# Swapping side chains on a nanobody against CcmA

The target is the cell shape determination protein CcmA, from Gammaproteobacteria.

Target sequence: MSFATGGTTLISKATEIVGDVHFSGNLEIEGKVRGNIIADSKGDARVRIMEKGQVEGDIRVPSVIINGHVKGNVHSDKHIELAAKAVVEGNVHYHMIEMVKGSQVNGNLVYGATETKAKAAPAPALKGVSEAG

Starting nanobody, numbered sequentially along the chain: QVQLQESGGGLVQAGGSLRLSCAASGSTSSINFMGWYRQAPGKEREFVAAILGESIKIYADSVKGRFTISRDNAKNTVYLQMNSLKPEDTAVYYCAVAKDYSDNPDYWGQGTQVTVSS

Modelled complex:
């Protein structure tokens, strides 16, 4: 009755969604979302923003992989990977973060508890936080 | 071919609730997108809510927090629970489905009227 193991839902590059996206399991975004991306409260949900993917809104998902553009805040209780073409304009709230050379965060990296600790200070001009490894 | 039958529309006071149903029949085994759109008189049809597969629910900003979409795969039926209804929700509500998700659904129902009085 359920999708097969490893099932991934893809929002294709031709698609623009306006509205909040609630999901479980694995979500891949090649298109554009204007709204929030919210994992349902259970399980190990994962979202991957592909190279051409664009999100205007907040992401609240346990595991987040970004290789595209996010204009908004990212909240993850488990793992964030910012790949080489990632651009985040907003704050990144993380527990574990991996940043690939070339990734950019124009905002704060906030370790630990959720938004309750984040008082956004203007980030100095941080471009491509490189050499994280 | 897919046929869609909406039901559950009607007249309701502001603050009230309605539950819309859309039953799909015909060649439904590959349908992965089921959703609701609405059209008020003189306005363009607009997206309301959709389910992609079993795990992705999408809501327009105007309805989030008030509407809940769900699906019964055994009955090939999608439901839209509409709570805290407002006069602005008055419209003909259309069920739409597609084999894969897209921004242009393949099959449309004939619609059901929802009227919210103040």
């Amino acid at each position: 009755m359920s999708f097969a193991t490893g099932g991934t839902t893809l929002i294709s590059k031709a698609t623009e969604i306006v509205g909040d996206v609630h999901f479980s399991g694995n979500l891949e975004i090649e298109g554009k979302v204007r709204g929030n991306i919210i994992a349902d409260s259970k399980g190990d949900a994962r979202v991957r923003i592909m190279e051409k993917g664009q999100v205007e809104g907040d992401i609240r998902v346990p595991s987040v992989i970004i290789n595209g553009h996010v204009k908004g805040n990212v909240h993850s209780d488990k793992h964030i990977e910012l790949a080489a073409k990632a651009v985040v304009e907003g704050n990144v709230h993380y527990h574990m973060i991996e940043m690939v050379k070339g990734s950019q965060v124009n905002g704060n990296l906030v370790y630990g508890a959720t938004e309750t600790k984040a008082k956004a200070a203007p980030a100095p001009a941080l471009k491509g936080v490189s050499e994280a490894g | 071919q897919v046929q869609l039958q909406e039901s559950g529309g009607g007249l309701v006071q502001a603050g009230g609730s309605l539950r819309l149903s859309c039953a799909a029949s015909g060649s439904t085994s590959s349908i992965n997108f089921m959703g609701w759109y609405r059209q008020a008189p003189g306005k363009e049809r607009e997206f309301v809510a959709a389910i992609l597969g079993e795990s992705i629910k999408i809501y327009a900003d105007s309805v989030k927090g008030r509407f809940t979409i769900s699906r019964d795969n055994a009955k090939n039926t999608v439901y839209l629970q509409m709570n805290s209804l407002k006069p602005e929700d008055t419209a003909v509500y259309y069920c739409a489905v597609a084999k894969d998700y897209s921004d242009n659904p393949d099959y449309w129902g004939q619609g059901t009227q929802v009227t919210v009085s103040s």

Every structure and outcome here is a model's prediction, and none has been checked by experiment.

Candidate 1. S55R/I56V changes neighbouring residues in the binder's CDR2 loop, and the modelled interface improves greatly. S55 sat against target S24 and hydrogen-bonded to its backbone. R55 still rests there, but now pairs with S24 backbone to backbone and also hydrogen-bonds to the backbone of target G6. V56, a carbon smaller than isoleucine, keeps the contact with target T9 and adds F23. Nearby, binder L52 settles against T9, while binder E54 lets go of target F3. Since binder K57 and Y59 already make backbone bonds to target H22 and D20, the new bond plausibly extends a strand-like pairing between the proteins. The swaps arrive together, so neither can take the credit alone, and both go into the parent, the best design so far.

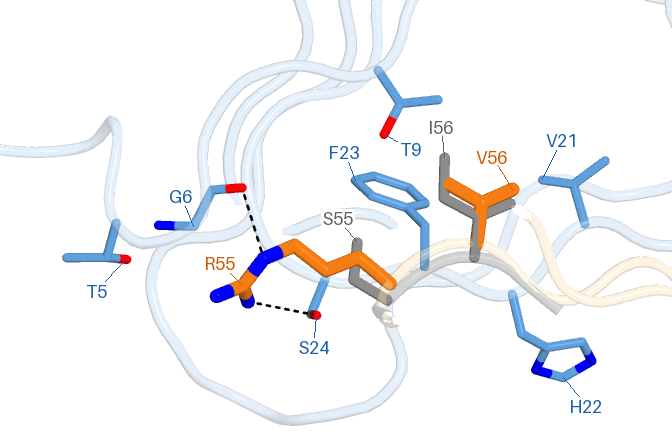
S55R/I56V near target G6, T9, F23 and S24, with old side chains in gray, new ones in orange and target residues in blue. These views use one predicted model apiece and draw its polar contacts as dashes; a bond that most other predictions lack is treated as absent in the text.

Candidate 2. With K57R, also in CDR2, the modelled interface improves. Lysine at this position made only the backbone hydrogen bond to target H22. Arginine keeps that bond and adds a salt bridge to target D40. Both side chains are positive, but arginine's longer reach and broad guanidinium group probably make it easier to meet the carboxylate. In CDR3, binder Y101 also trades its contact with target I17 for one with L10. R57 is carried forward.

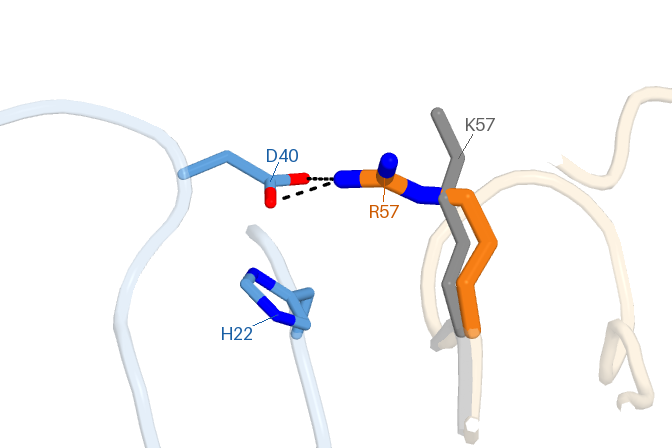
K57R with target H22 and D40.

Candidate 3. V56F puts an aromatic ring in the middle of the CDR2 segment, and the modelled interface deteriorates sharply. The parent's valine lies against target T9 and F23. With phenylalanine, the binder has no reliably predicted placement, so there are no new contacts to compare. One reasonable inference is that the ring is too bulky for a side chain tucked beside paired backbones. The parent keeps V56.

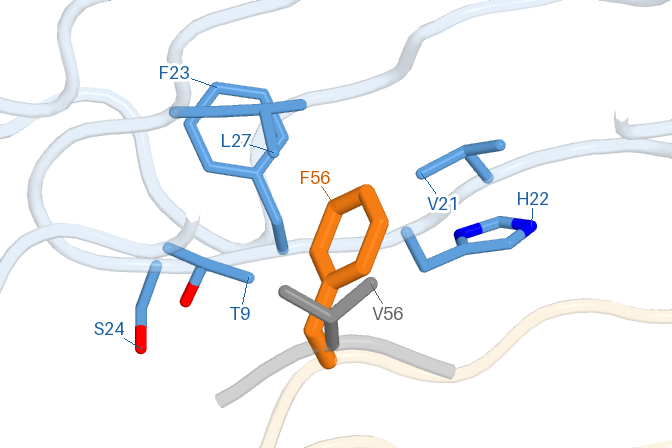
V56F laid onto the parent's pose, with target T9, V21, F23 and L27 among the residues drawn.

Candidate 4. Two positions along, I58Y makes the modelled interface deteriorate severely. I58 rests on target I17, a simple hydrophobic contact between branched side chains. The tyrosine variant yields no trustworthy binding pose. Alternate residues of a strand point the same way, so position 58 likely faces the same surface as 56, and a large ring with a polar tip may be hard to fit there. Isoleucine stays.

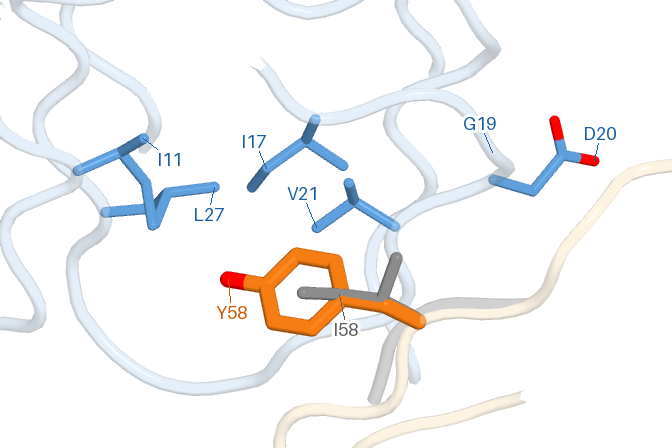
I58Y laid onto the parent's pose, near target I11, I17, V21 and L27.

Candidate 5. R57E reverses the charge at position 57, and the modelled interface deteriorates by a wide margin. Arginine supplied the salt bridge to target D40 along with the backbone bond to H22. Glutamate could in principle make the same backbone bond, but it would bring a negative charge toward D40. That repulsion may be why no convincing complex emerges, and the swap is dropped.

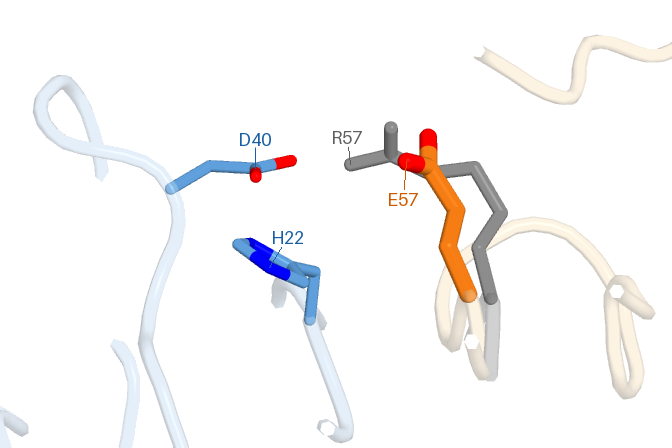
R57E alongside target H22 and D40.

Candidate 6. Under R55N/R57Y, which replaces both CDR2 arginines with neutral residues, the modelled interface deteriorates. N55 keeps the backbone pairing with target S24 and adds hydrogen bonds to T9 and to the S24 backbone. Y57 holds on to the H22 backbone but cannot form the D40 salt bridge. The binder also shifts, bringing its A24 and I31 against target F3 and pairing the I31 backbone with target A4. These additions do not make a better design. The missing salt bridge is a likely cost, though its effect cannot be separated from that of N55 or the shift. Both arginines remain in the parent.

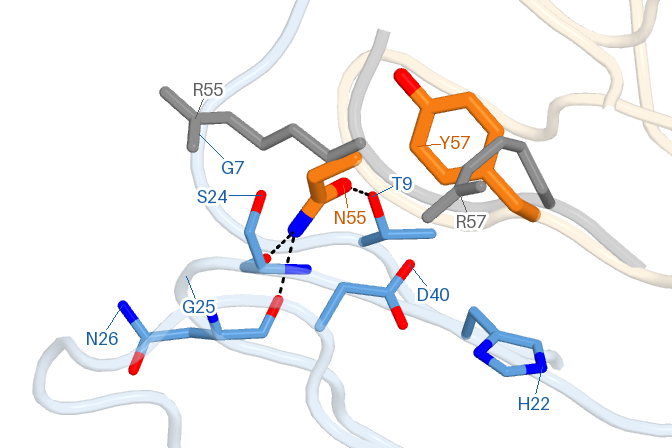
R55N/R57Y with target T9, H22, S24 and D40.

Candidate 7. The swap is R57D, and the modelled interface deteriorates steeply. As with glutamate, the bridge from the binder to target D40 is no longer possible, and the prediction fails to settle on a dependable pose. Shortening the acidic side chain is no remedy, which suggests that the trouble is the negative charge itself. R57 is retained.

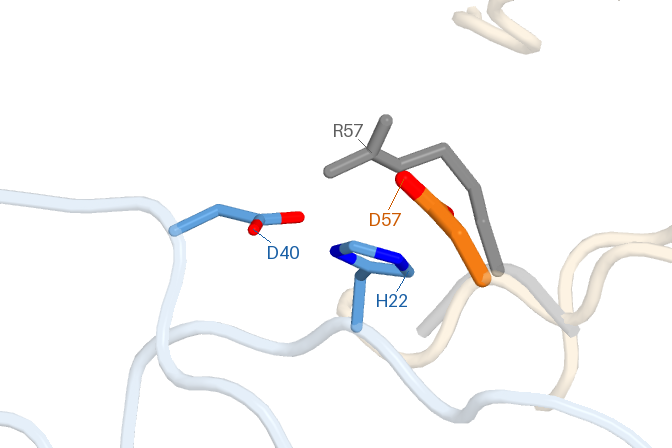
R57D beside target H22 and D40.

Candidate 8. Y59R, at the end of the CDR2 segment, causes the modelled interface to deteriorate heavily. Y59 pairs its backbone with target D20 and lays its ring against H22. Arginine might seem a natural partner for the acidic D20, yet this variant cannot be placed on the target with any certainty. Binder K64 already bridges to D20, so another positive charge may offer little, while a flexible chain probably substitutes poorly for the flat ring on H22. Tyrosine stays.

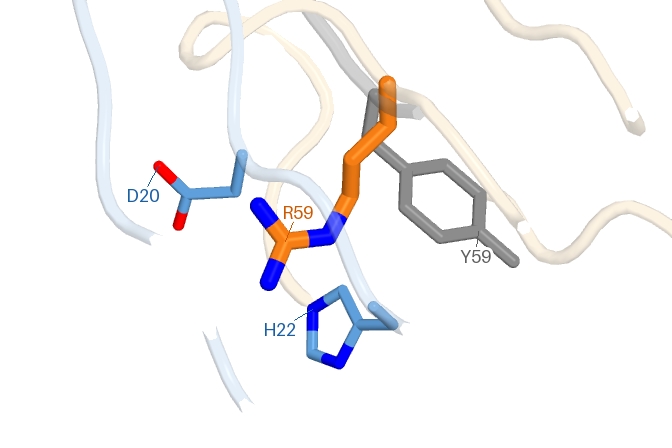
Y59R laid onto the parent's pose, next to target D20 and H22.

Candidate 9. With the conservative-looking V56L, the modelled interface deteriorates drastically. Leucine keeps the contact with target T9, gives up F23 and reaches I11 and V21. Elsewhere, binder R55 gains a contact with target G7, and binder Y101 loses L10. These contacts do not account for so large a drop. Shape may matter: valine is short and branches right next to the backbone, which suits a strand, whereas leucine and phenylalanine carry their bulk farther out. The parent is unchanged.

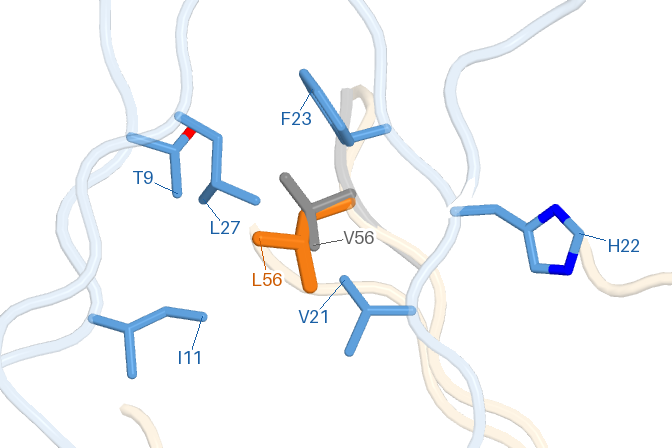
V56L with target T9, I11, V21 and F23.

Candidate 10. Y59I/D103E pairs a CDR2 swap with one in CDR3, and the modelled interface deteriorates. I59 preserves the backbone bond to target D20 but loses the tyrosine's contact with H22, against which binder R57 now rests. Binder K64 also stops packing against D20. In CDR3, D103 only grazed target A14, while the longer E103 lies against T15. Losing the ring at 59 would fit the Y59R result, but the glutamate could share the blame. Neither swap is kept.

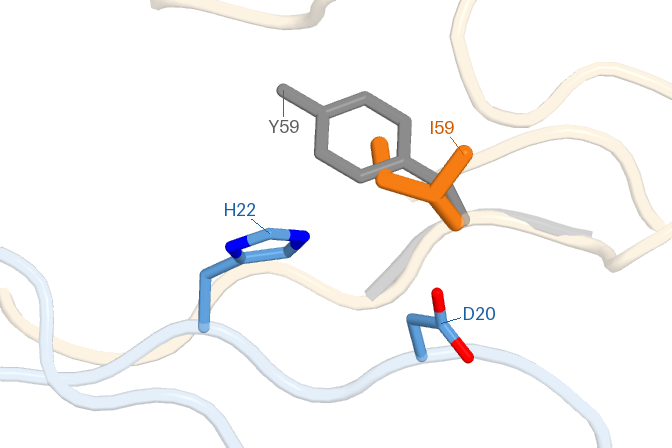
The Y59I swap with target D20 and H22.

Candidate 11. D103Q removes a negative charge from CDR3 and leaves the modelled interface essentially unchanged. The aspartate's faint contact with target A14 gives way to equally faint ones with E16, I17 and V18, and binder I58 picks up target G19. Position 103 seems to lie at the rim of the interface, where neither side chain does much work. With no clear gain, the parent keeps D103.

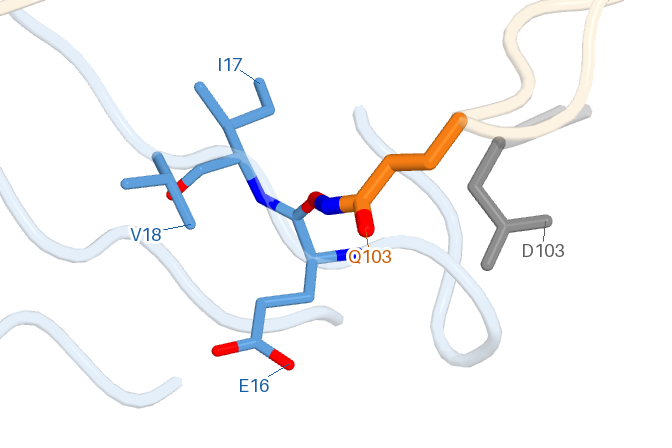
D103Q near target E16, I17 and V18, with the old binder laid onto the new pose.

Candidate 12. G53V adds a side chain in the CDR2 turn, and the modelled interface deteriorates. Glycine just brushed target F3, and valine makes only a glancing contact with T9. The binder's pose shifts, and its R57 comes to rest against target H22. Glycine can adopt backbone angles that valine finds difficult, so the swap may distort the turn leading into the paired segment while offering little contact in return. G53 stays.

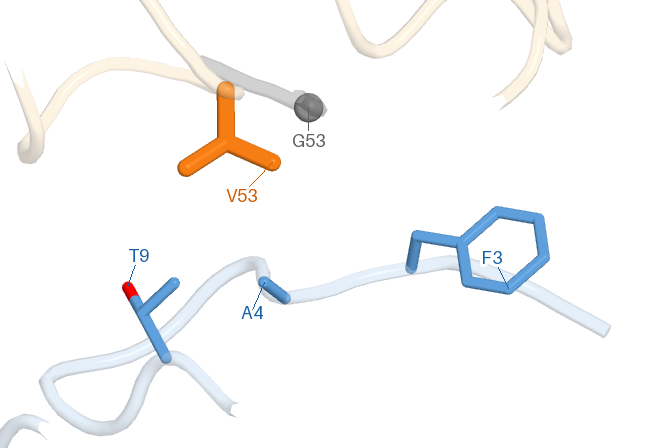
G53V with target F3, A4 and T9.

Candidate 13. When A98G trims a methyl group from the base of CDR3, the modelled interface improves. Neither the alanine nor the glycine makes a consistent contact with the target, so contacts do not explain the gain. Extra freedom in the loop could help CDR3 settle, but that is conjecture. G98 joins R55, V56 and R57 in the new parent.

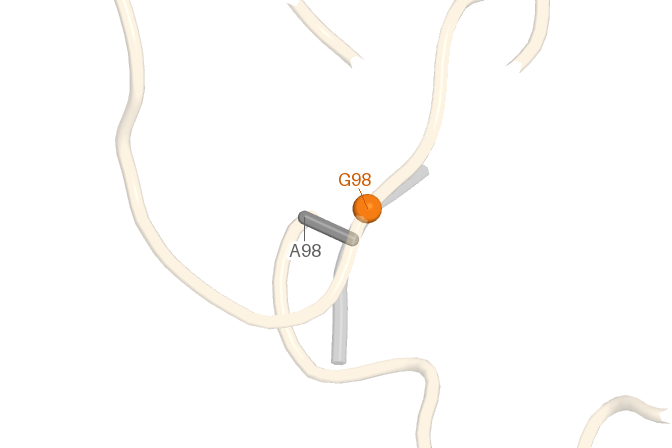
A98G, with no target residue near enough to be drawn.

Candidate 14. After R55M/R57K in CDR2, the modelled interface deteriorates. M55 maintains the backbone pairing with target S24, and its side chain lies against G7 and S24. K57 maintains the backbone bond to H22 but loses the salt bridge to D40. This mirrors candidate 2, where arginine alone outdid lysine, and suggests that a positive charge helps most when it can engage D40. Methionine's own effect is not isolated, and neither swap is adopted.

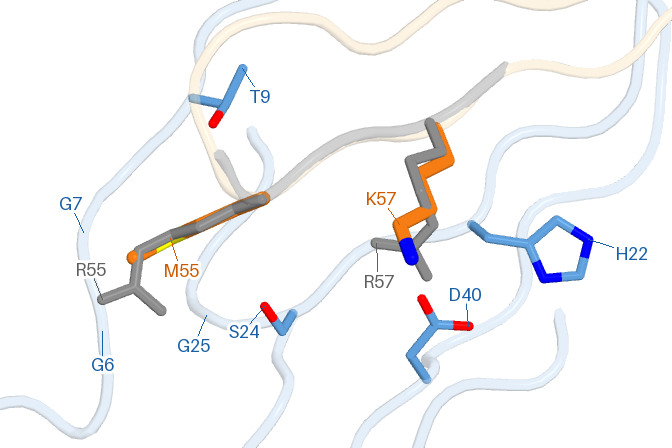
R55M/R57K with target G7, H22, S24 and D40.

Candidate 15. V56F/N104D combines phenylalanine in CDR2 with an acidic residue in CDR3, and the modelled interface deteriorates markedly. In the current parent, V56 rests only on target T9. F56 spreads across T9, I11, I17, V21, F23 and L27, which looks like generous hydrophobic packing. However, the pose shifts and binder R55 loses its backbone bond to target S24, as though the ring wedges that end of the pairing open. Position 104 has no lasting target contact before or after. Given candidate 3, F56 is the likelier culprit, and both swaps are discarded.

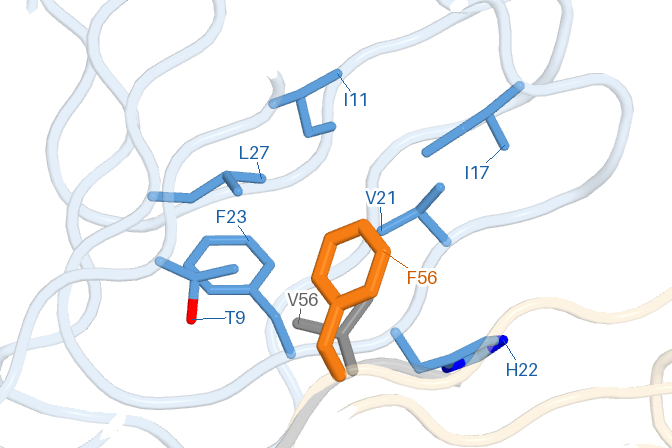
The V56F swap of candidate 15, with target T9, I11, I17, V21, F23 and L27.

Candidate 16. With V56F/K99R, the modelled interface again deteriorates sharply. The ring extends from target T9 to I11, I17, V21 and L27, and the backbone bond between binder R55 and target S24 once more disappears. In CDR3, neither lysine nor arginine at 99 steadily touches the target. The same bond failing with a different companion swap points toward the phenylalanine. The parent stands.

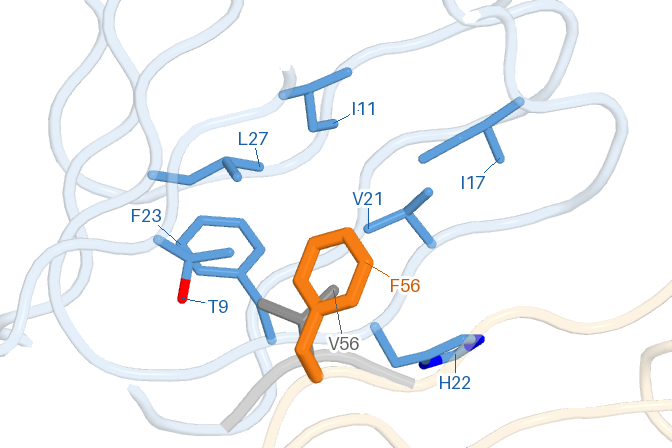
The V56F swap of candidate 16, with target T9, I11, I17, V21 and L27.

Candidate 17. For V56F/S102G, the modelled interface deteriorates greatly. F56 goes beyond valine's contact with target T9 to reach I11, I17, V21, F23 and L27, and binder R57 gains a contact with H22. CDR3 position 102 makes no regular target contact as serine or glycine. This time the S24 backbone bond is not lost, so its loss cannot be the whole explanation for phenylalanine's poor showing. A mismatch of size or shape fits the swaps at 56 better, although the contacts do not show it directly. Neither change is kept.

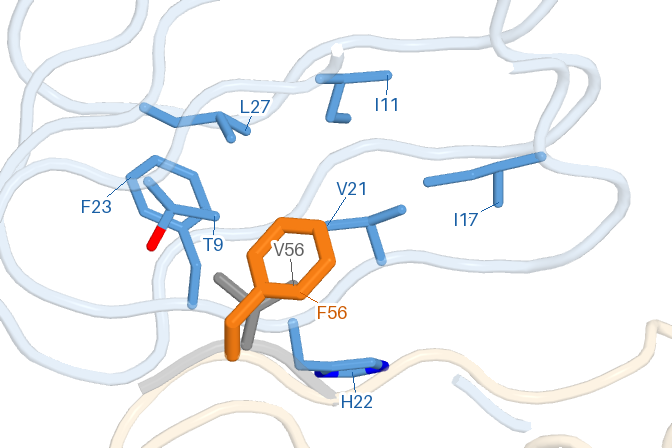
The V56F swap of candidate 17, with target T9, I11, I17, V21, F23 and L27.

The best design overall is candidate 13, which carries S55R/I56V/K57R/A98G. Its modelled interface is confidently predicted and far better than that of the starting nanobody.

Final sequence: QVQLQESGGGLVQAGGSLRLSCAASGSTSSINFMGWYRQAPGKEREFVAAILGERVRIYADSVKGRFTISRDNAKNTVYLQMNSLKPEDTAVYYCAVGKDYSDNPDYWGQGTQVTVSS

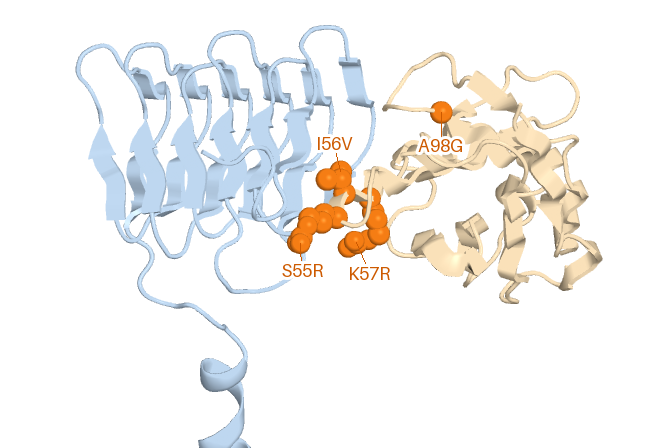
The whole final complex, with the target in pale blue, the binder in pale orange and the side chains that differ from the start as orange spheres.

Against CcmA, the predictions favor a CDR2 that runs alongside the target like an extra strand, with the backbones of binder positions 55, 57 and 59 bonded to target S24, H22 and D20. Between those anchors they favor compact, branched hydrophobic side chains: valine at 56 on target T9, and isoleucine at 58 on target I17. Position 57 does best as arginine, bridging to target D40, and position 59 as tyrosine, lying against target H22. Arginine at 55 belongs to the best combination, though it was never tested alone. Binder K64 adds a salt bridge to target D20, despite the like charge of binder D61 nearby, and binder Y101 covers target T15 and I17. Glycine is preferred at 53 and 98, possibly for the sake of loop shape.

The predictions disfavor leucine or phenylalanine at 56, tyrosine at 58, acidic residues at 57, arginine at 59 and valine at 53. On this surface, a side chain that touches more of the target often gives a poorer modelled interface, and the predicted advantage goes to those that fit neatly around the paired backbones.